# Shaping a nanobody interface against PTS mannitol transporter subunit IIB

Target sequence: MKIMAVCGSGLGSSFMVEMNIKKVLKKLDINAEVTHADLASATPDQADLFVMTKDLAASSGIPNDKLVILNNIIDINDLEAKLVEYFAKH

Starting nanobody sequence: QVQLVESGGGLVQAGGSLRLSCAASGFTKDFRFFAWFRRAPGKEREFVAAITRADGNTFYTDSVKGRFTISRDHAKNTVSLQMNSLRPEDTAVYYCATLPGGTRRQYWGQGTRVTVSA

Predicted starting complex, target first:
């Protein structure tokens, strides 16, 4: 399974989100390939799941069933909640 | 086989309380997390609460925060949802779900019905 962190600015923000996804997956004992990209490079065929903010998701062209939408990219508790919900459902 | 059996549903007046239980069996490895979902009539299934194995961290949807509490009893291998200050909009079938270790397949119970009357 592939997960992509998407940010609208600079590699630093998307890399931080990627790092937080890896921390959460390790805590949950879930294996997945995690990468990052900016919005301009992200297309629906590049990953099974995309993690980004609401404003980016609105302009991304990525189907809702492939999206995890964060309220705040630095809030790792929000990320964990959203990933638990995703993996419980899918 | 992994099996989840919910119990504790019923009819209750608004402002009342119910405690749901989810009994789990058939694990070859411990669970990664348990979650409660609910489906109201005419609506899609929605997330309610979850508890993780690693640190026992808990998560709740906004509409139930402060009213519902998820907990685990390790000795009985059960997960509970204490529901306080119930409202008519909490009326739904409640489902327990889990993701066992060593697999990518989630498992669901058959659900327990909760009805909250005005």
């Amino acid at each position: 399974m592939k997960i992509m962190a998407v940010c609208g600015s600079g590699l630093g923000s998307s890399f931080m989100v990627e790092m937080n996804i890896k921390k959460v997956l390790k805590k949950l004992d879930i294996n997945a390939e995690v990468t990052h990209a900016d919005l301009a490079s992200a297309t629906p065929d590049q990953a099974d799941l995309f993690v980004m903010t609401k404003d980016l998701a609105a302009s991304s062209g990525i189907p809702n069933d492939k999206l995890v939408i964060l309220n705040n990219i630095i809030d790792i508790n929000d990320l964990e909640a959203k990933l638990v919900e995703y993996f419980a459902k899918h | 086989q992994v099996q989840l059996v919910e119990s504790g549903g019923g009819l209750v007046q608004a402002g009342g309380s119910l405690r749901l239980s989810c009994a789990a069996s058939g694990f070859t490895k411990d669970f990664r997390f348990f979650a409660w979902f609910r489906r109201a009539p005419g609506k899609e299934r929605e997330f309610v609460a979850a508890i993780t194995r690693a640190d026992g961290n808990t998560f709740y949807t906004d509409s139930v925060k402060g009213r519902f509490t998820i907990s685990r009893d390790h000795a009985k291998n059960t997960v509970s949802l204490q529901m306080n200050s119930l409202r008519p909009e909490d009326t739904a079938v409640y489902y327990c779900a889990t993701l066992p270790g060593g697999t990518r397949r989630q498992y669901w119970g058959q659900g327990t019905r909760v009805t909250v009357s005005a």

The target was subunit IIB of the PTS mannitol transporter, or a domain of it. The site joined a helix end and loop (target K27, L28, D29 and I30) to the C-terminal helix and tail (target E80 to H90). Its hydrophobic middle, formed by L28, I30, V84, F87 and A88, was bordered by charged residues. The starting nanobody covered it with all three CDR loops and the framework residues F37 and F47.

All structures and binding effects described here were computed, and none was measured in a laboratory. Each step made one edit to the reference, meaning the best design up to that point. Residues are numbered sequentially along each chain, not by an antibody scheme.

## The target's tail and loop

Step 1 made the edit Q106L in CDR3, and predicted affinity fell sharply. Binder Q106 had formed a hydrogen bond to the backbone of target K89 and rested against target H90. With leucine, the nanobody could not be placed reliably. Leucine is similar in size but has no polar group, so the loss of that bond was a plausible cause.

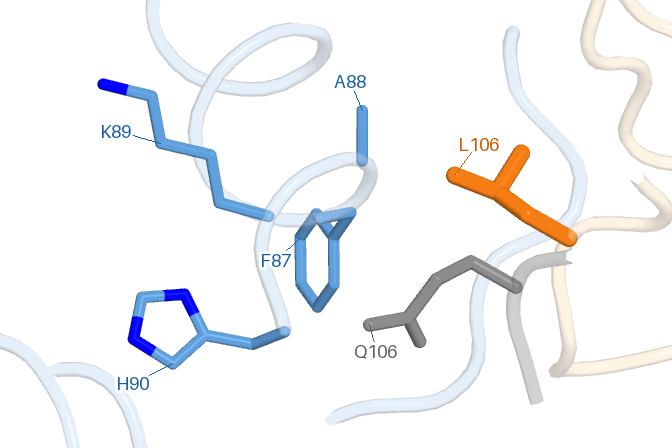
Q106L beside target F87, A88, K89 and H90, with the old side chain in gray, the new one in orange and target residues in blue. Only one of the repeated predictions is pictured each time, with dashes for its possible hydrogen bonds; some don't hold up in repeat predictions, and the text doesn't count them.

Step 2 tried R32K in CDR1, which ranked far worse than the reference. Binder R32 had lain along target L28, D29 and I30, donating hydrogen bonds to the backbone of L28 and D29. The lysine variant gave no dependable binding geometry. Since the positive charge was preserved, arginine's broad, flat guanidinium group probably offered something that a single amine could not.

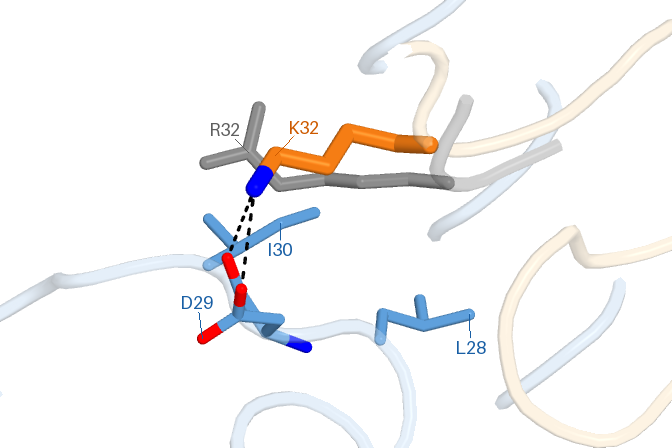
R32K beside target L28, D29 and I30.

## The hydrophobic middle and its borders

In step 3, the CDR1 edit F33I made predicted binding stronger, and the variant became the reference. Binder F33 had touched target V84, F87 and A88, whereas I33 at this stage touched only V84. Binder T52 and F59 both gained contact with V84, while binder R32 let go of target L28 and I30. The smaller hydrophobic side chain may have allowed CDR2 to settle closer to the helix, so the benefit need not have arisen at the edited position itself.

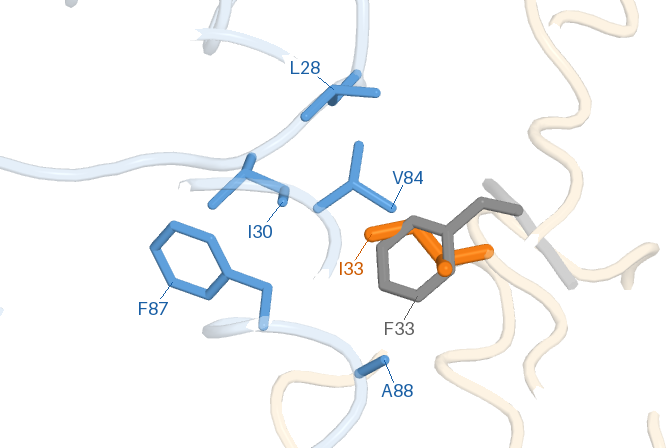
F33I among target L28, I30, V84, F87 and A88.

Step 4 introduced R32L in CDR1 and scored far below the new reference. Binder R32 now touched only target D29, still bonding to its backbone, yet with leucine the model found no convincing arrangement. A nonpolar side chain can neither donate that bond nor complement an acidic neighbor. Together with the lysine result, this suggested a need for arginine in particular.

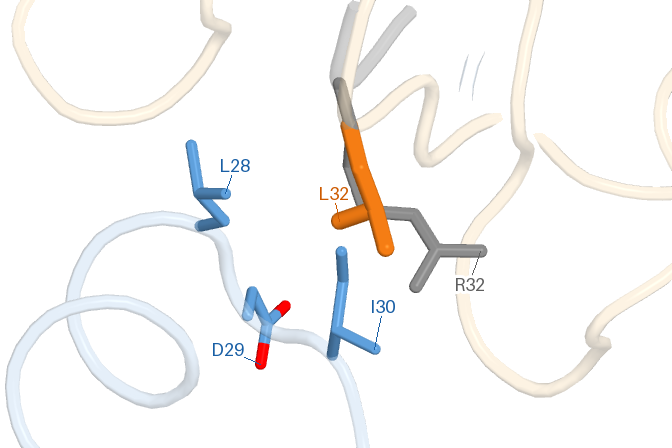
R32L next to target L28, D29 and I30.

With R104K in CDR3, step 5 produced much weaker predicted binding. Binder R104 had leaned on target F87 in the starting design, but in the reference it only grazed target M1, N31 and H90. The lysine variant's placement was uncertain. Such faint contacts did not explain so large a loss.

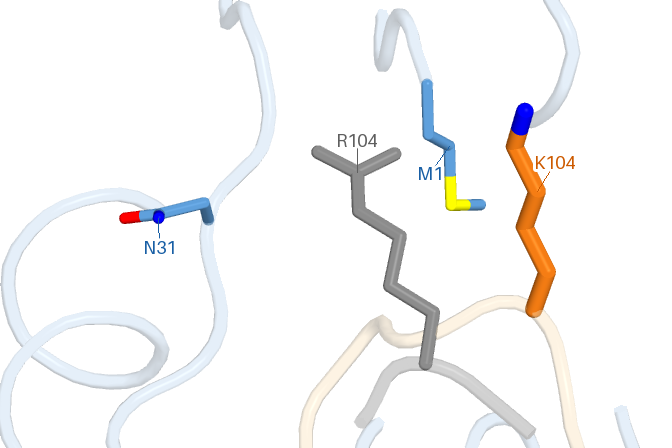
R104K, with the variant overlaid on the earlier design's pose, near target M1 and N31.

Step 6 tested I33P in CDR1, and predicted affinity dropped steeply. Binder I33 had sat against target V84, while the proline variant yielded no trustworthy complex. Proline restricts the backbone and removes its amide hydrogen, so it may have distorted the end of CDR1 as well as filling the space less fully.

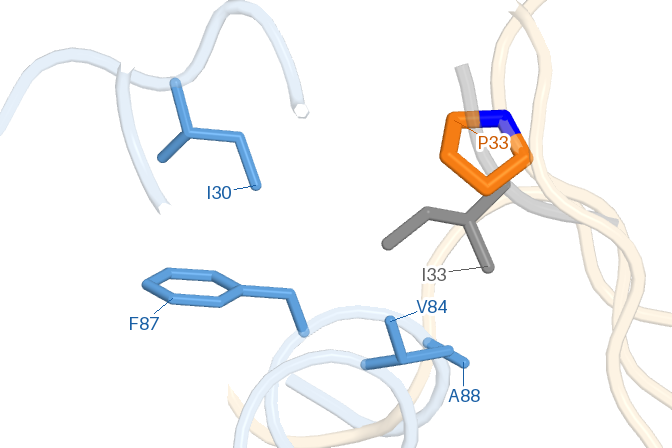
I33P, superimposed on the earlier design's pose, with target I30, V84, F87 and A88.

Step 7, F59I in CDR2, ranked far worse. The ring of binder F59 had spanned target E80, A81 and V84, and without it the predicted docking became unreliable. A shorter, branched side chain probably could not cover that stretch of helix. The same substitution had helped at binder position 33, a reminder that an edit's value depends on its surroundings.

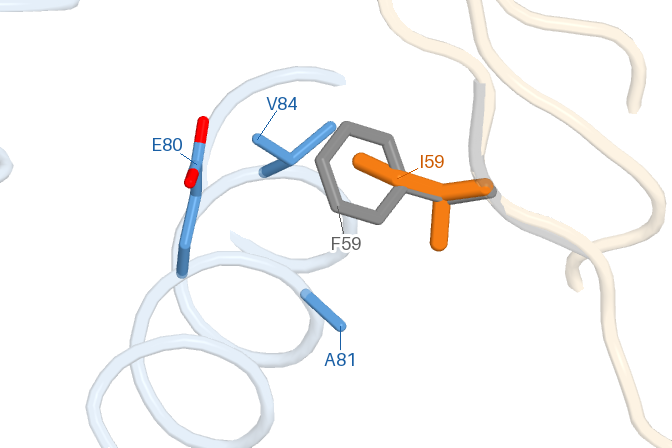
F59I, overlaid on the earlier design's pose, beside target E80, A81 and V84.

## CDR3 and the rim of the site

Step 8 made the CDR3 edit L99R, and predicted affinity rose. Binder L99 had touched target I30, and R99 kept that contact while also reaching target F87. Binder G102 gained backbone-to-backbone hydrogen bonds with target D29 and N31, and binder R32 exchanged its bond to the D29 backbone for a salt bridge with that residue. Arginine's long stem can lie against hydrophobic groups while its tip stays in polar surroundings, which may have helped seat CDR3 along the target loop. The reference now carried F33I+L99R.

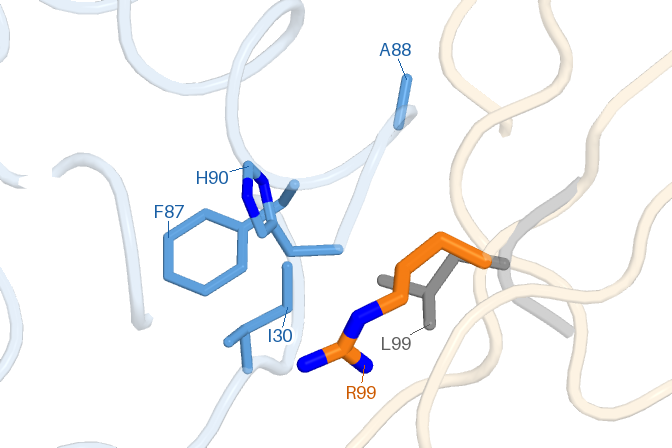
L99R among target I30, F87, A88 and H90.

In step 9, Q106H in CDR3 scored below the reference. Like the glutamine before it, binder H106 bonded to the backbone of target K89 and lay against K89 and H90, so the contacts did not account for the decline. The penalty was milder than leucine's, though against a different reference. That fitted a preference for a hydrogen bond donor, with flexible glutamine perhaps achieving the better geometry.

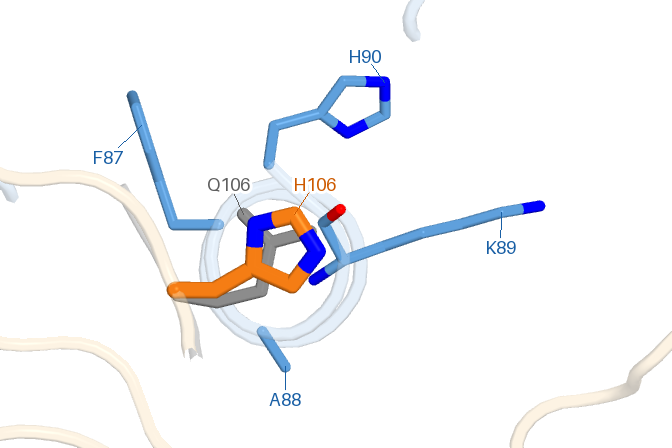
Q106H next to target F87, A88, K89 and H90.

Step 10 tried G102R in CDR3, and predicted binding was weaker. The backbone bonds from binder G102 to target D29 and N31 gave way to a simple contact between R102 and N31. Binder R99 also left target I30, and binder Q106 shifted its hydrogen bond from target K89 to A88. New bonds from binder R32 and R99 to the backbone of target D29 and H90, respectively, did not make up the difference. Glycine's small size and flexibility probably allowed the two backbones to pair closely.

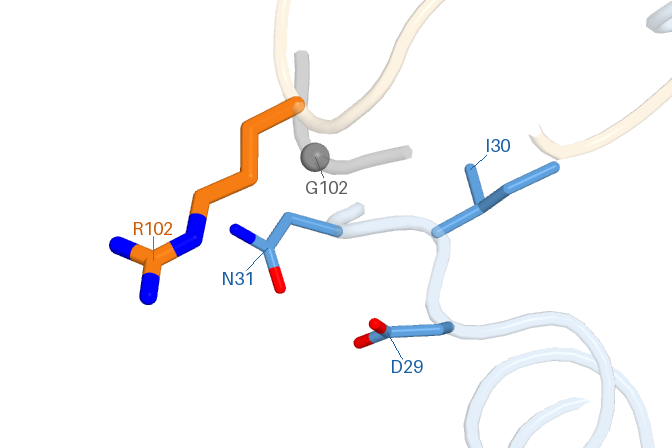
G102R beside target D29, I30 and N31.

The CDR3 edit P100H ranked worse in step 11. Binder P100 had only brushed target I30, and H100 made no lasting contact. Elsewhere, binder G102 lost its bond to target D29, binder R99 traded target I30 for a bond to the H90 backbone, and binder I33 lost a contact it had by then made with target A88. Proline's contribution was probably indirect, holding the loop in a shape that positioned its neighbors.

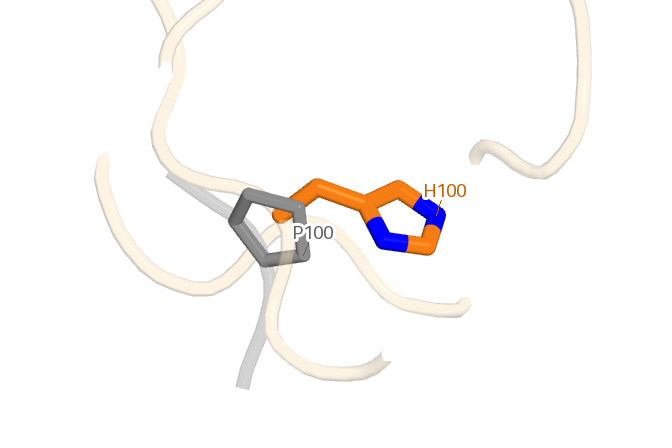
P100H, with no target residue near enough to be drawn.

Step 12 made the CDR1 edit D30S, which left predicted affinity about unchanged. Neither aspartate nor serine at binder position 30 engaged the target consistently. Binder Q106 gained a hydrogen bond to the backbone of target H90, but with no evident benefit, and the edit was not carried forward.

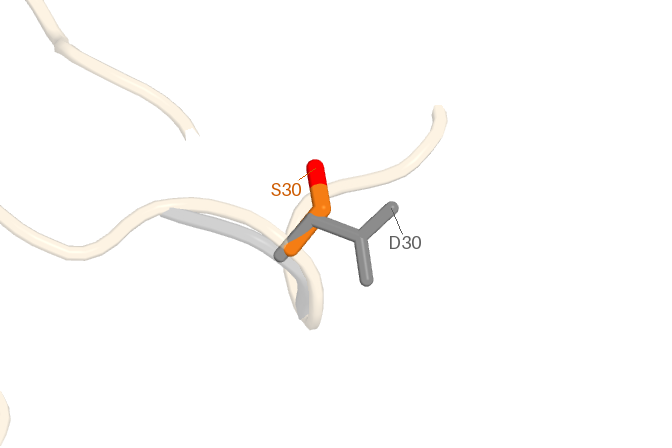
D30S on the binder, with no target residue close enough to appear.

In step 13, R99I in CDR3 scored far below the reference. Binder R99 had bridged target I30 and F87, whereas the isoleucine variant had no well-defined position on the target. Both leucine and isoleucine had now fared worse than arginine, suggesting that this position needed reach or a charged tip beyond simple hydrophobic bulk.

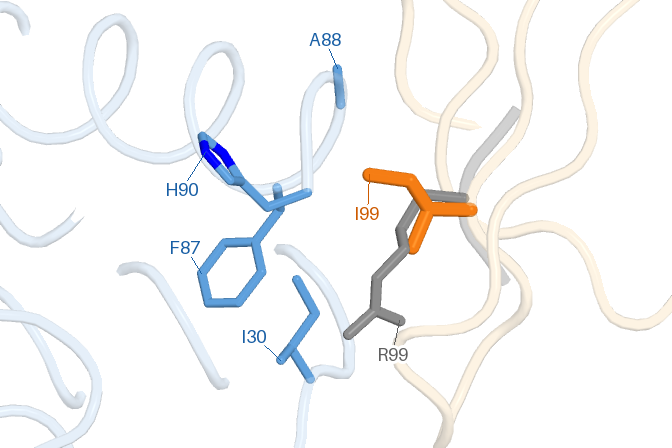
R99I among target I30, F87, A88 and H90.

## The surface between the two helices

Step 14 introduced T52I in CDR2, and predicted binding was stronger. Binder T52 had touched target L28 and V84, and I52 retained both while adding target K27. Isoleucine keeps threonine's branched shape but replaces the hydroxyl with a longer nonpolar arm, which likely suited these hydrophobic neighbors and the carbon stem of the lysine. The reference became F33I+T52I+L99R.

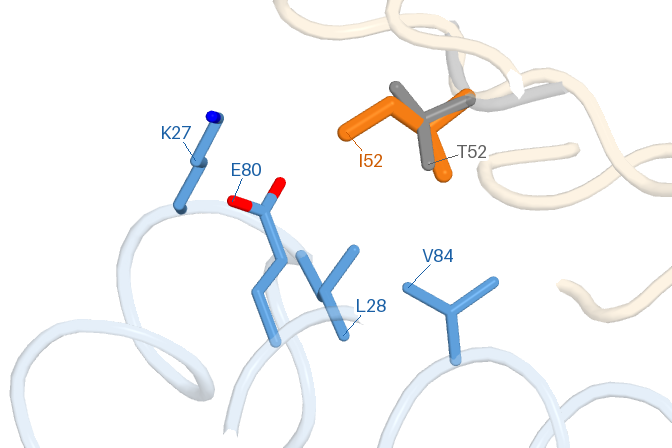
T52I beside target K27, L28, E80 and V84.

Step 15 tested I52R at the same CDR2 position, and predicted affinity fell a long way. Binder I52 had nestled against target K27, L28 and V84, but no credible binding mode emerged with arginine. Although target E80 offered a possible partner nearby, a bulky cation probably fitted poorly on a hydrophobic surface next to the positive K27.

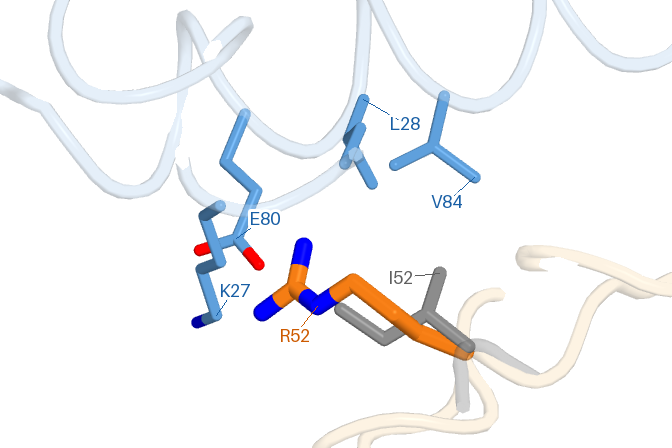
I52R, superimposed on the earlier design's pose, with target K27, L28, E80 and V84.

Step 16, I33V in CDR1, ranked far worse. In this reference binder I33 touched target L28, V84, F87 and A88, a wider reach than when it was introduced. With valine, just one carbon smaller, the complex could not be modelled with confidence. The results at this position suggested a narrow preference in size and shape, with phenylalanine too bulky and valine and proline too short.

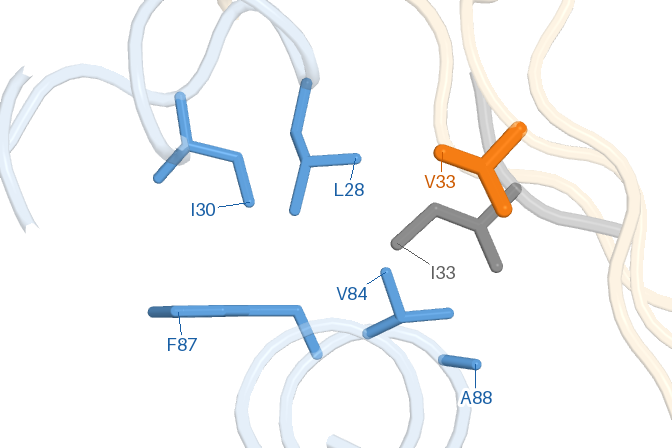
I33V among target L28, I30, V84, F87 and A88.

## The whole interface

The best design overall was F33I+T52I+L99R. It ranked far better than the starting nanobody, and its interface was predicted with confidence.

Final nanobody sequence: QVQLVESGGGLVQAGGSLRLSCAASGFTKDFRIFAWFRRAPGKEREFVAAIIRADGNTFYTDSVKGRFTISRDHAKNTVSLQMNSLRPEDTAVYYCATRPGGTRRQYWGQGTRVTVSA

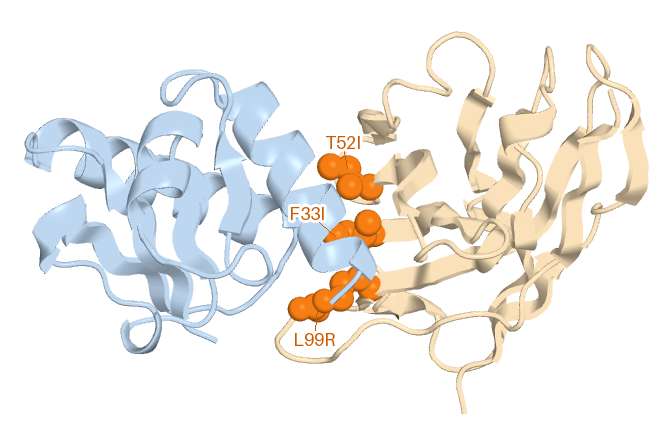
The whole final complex, with the target in pale blue, the binder in pale orange and the side chains that differ from the start as orange spheres.

In the middle of the site, the predictions favored closely fitted hydrophobic side chains: isoleucine at binder positions 33 and 52, against target L28 and V84, and the aromatic ring of binder F59 along the C-terminal helix. At binder position 99 they favored arginine, which reached both target I30 and F87.

At the rim, they favored specific polar contacts. Binder R32 paired with target D29, binder G102 bonded backbone to backbone with target D29 and N31, and binder Q106 bonded to the backbone of target K89. Binder P100 and R104 were preferred over their tested replacements despite making little contact. Binder F37, F47 and W108 lay along the C-terminal helix, and binder A54 and D55 met target K27, with D55 forming a salt bridge while close to the like charge of target E80. These supporting positions were not edited, so their preferences remained unknown.

The predictions disfavored resizing binder I33, putting a large charged residue at position 52, adding bulk at 102, and placing short aliphatic side chains at 32, 59, 99 or 106. Chemical similarity was no safeguard, since R32K, R104K and I33V each brought a large loss in predicted affinity.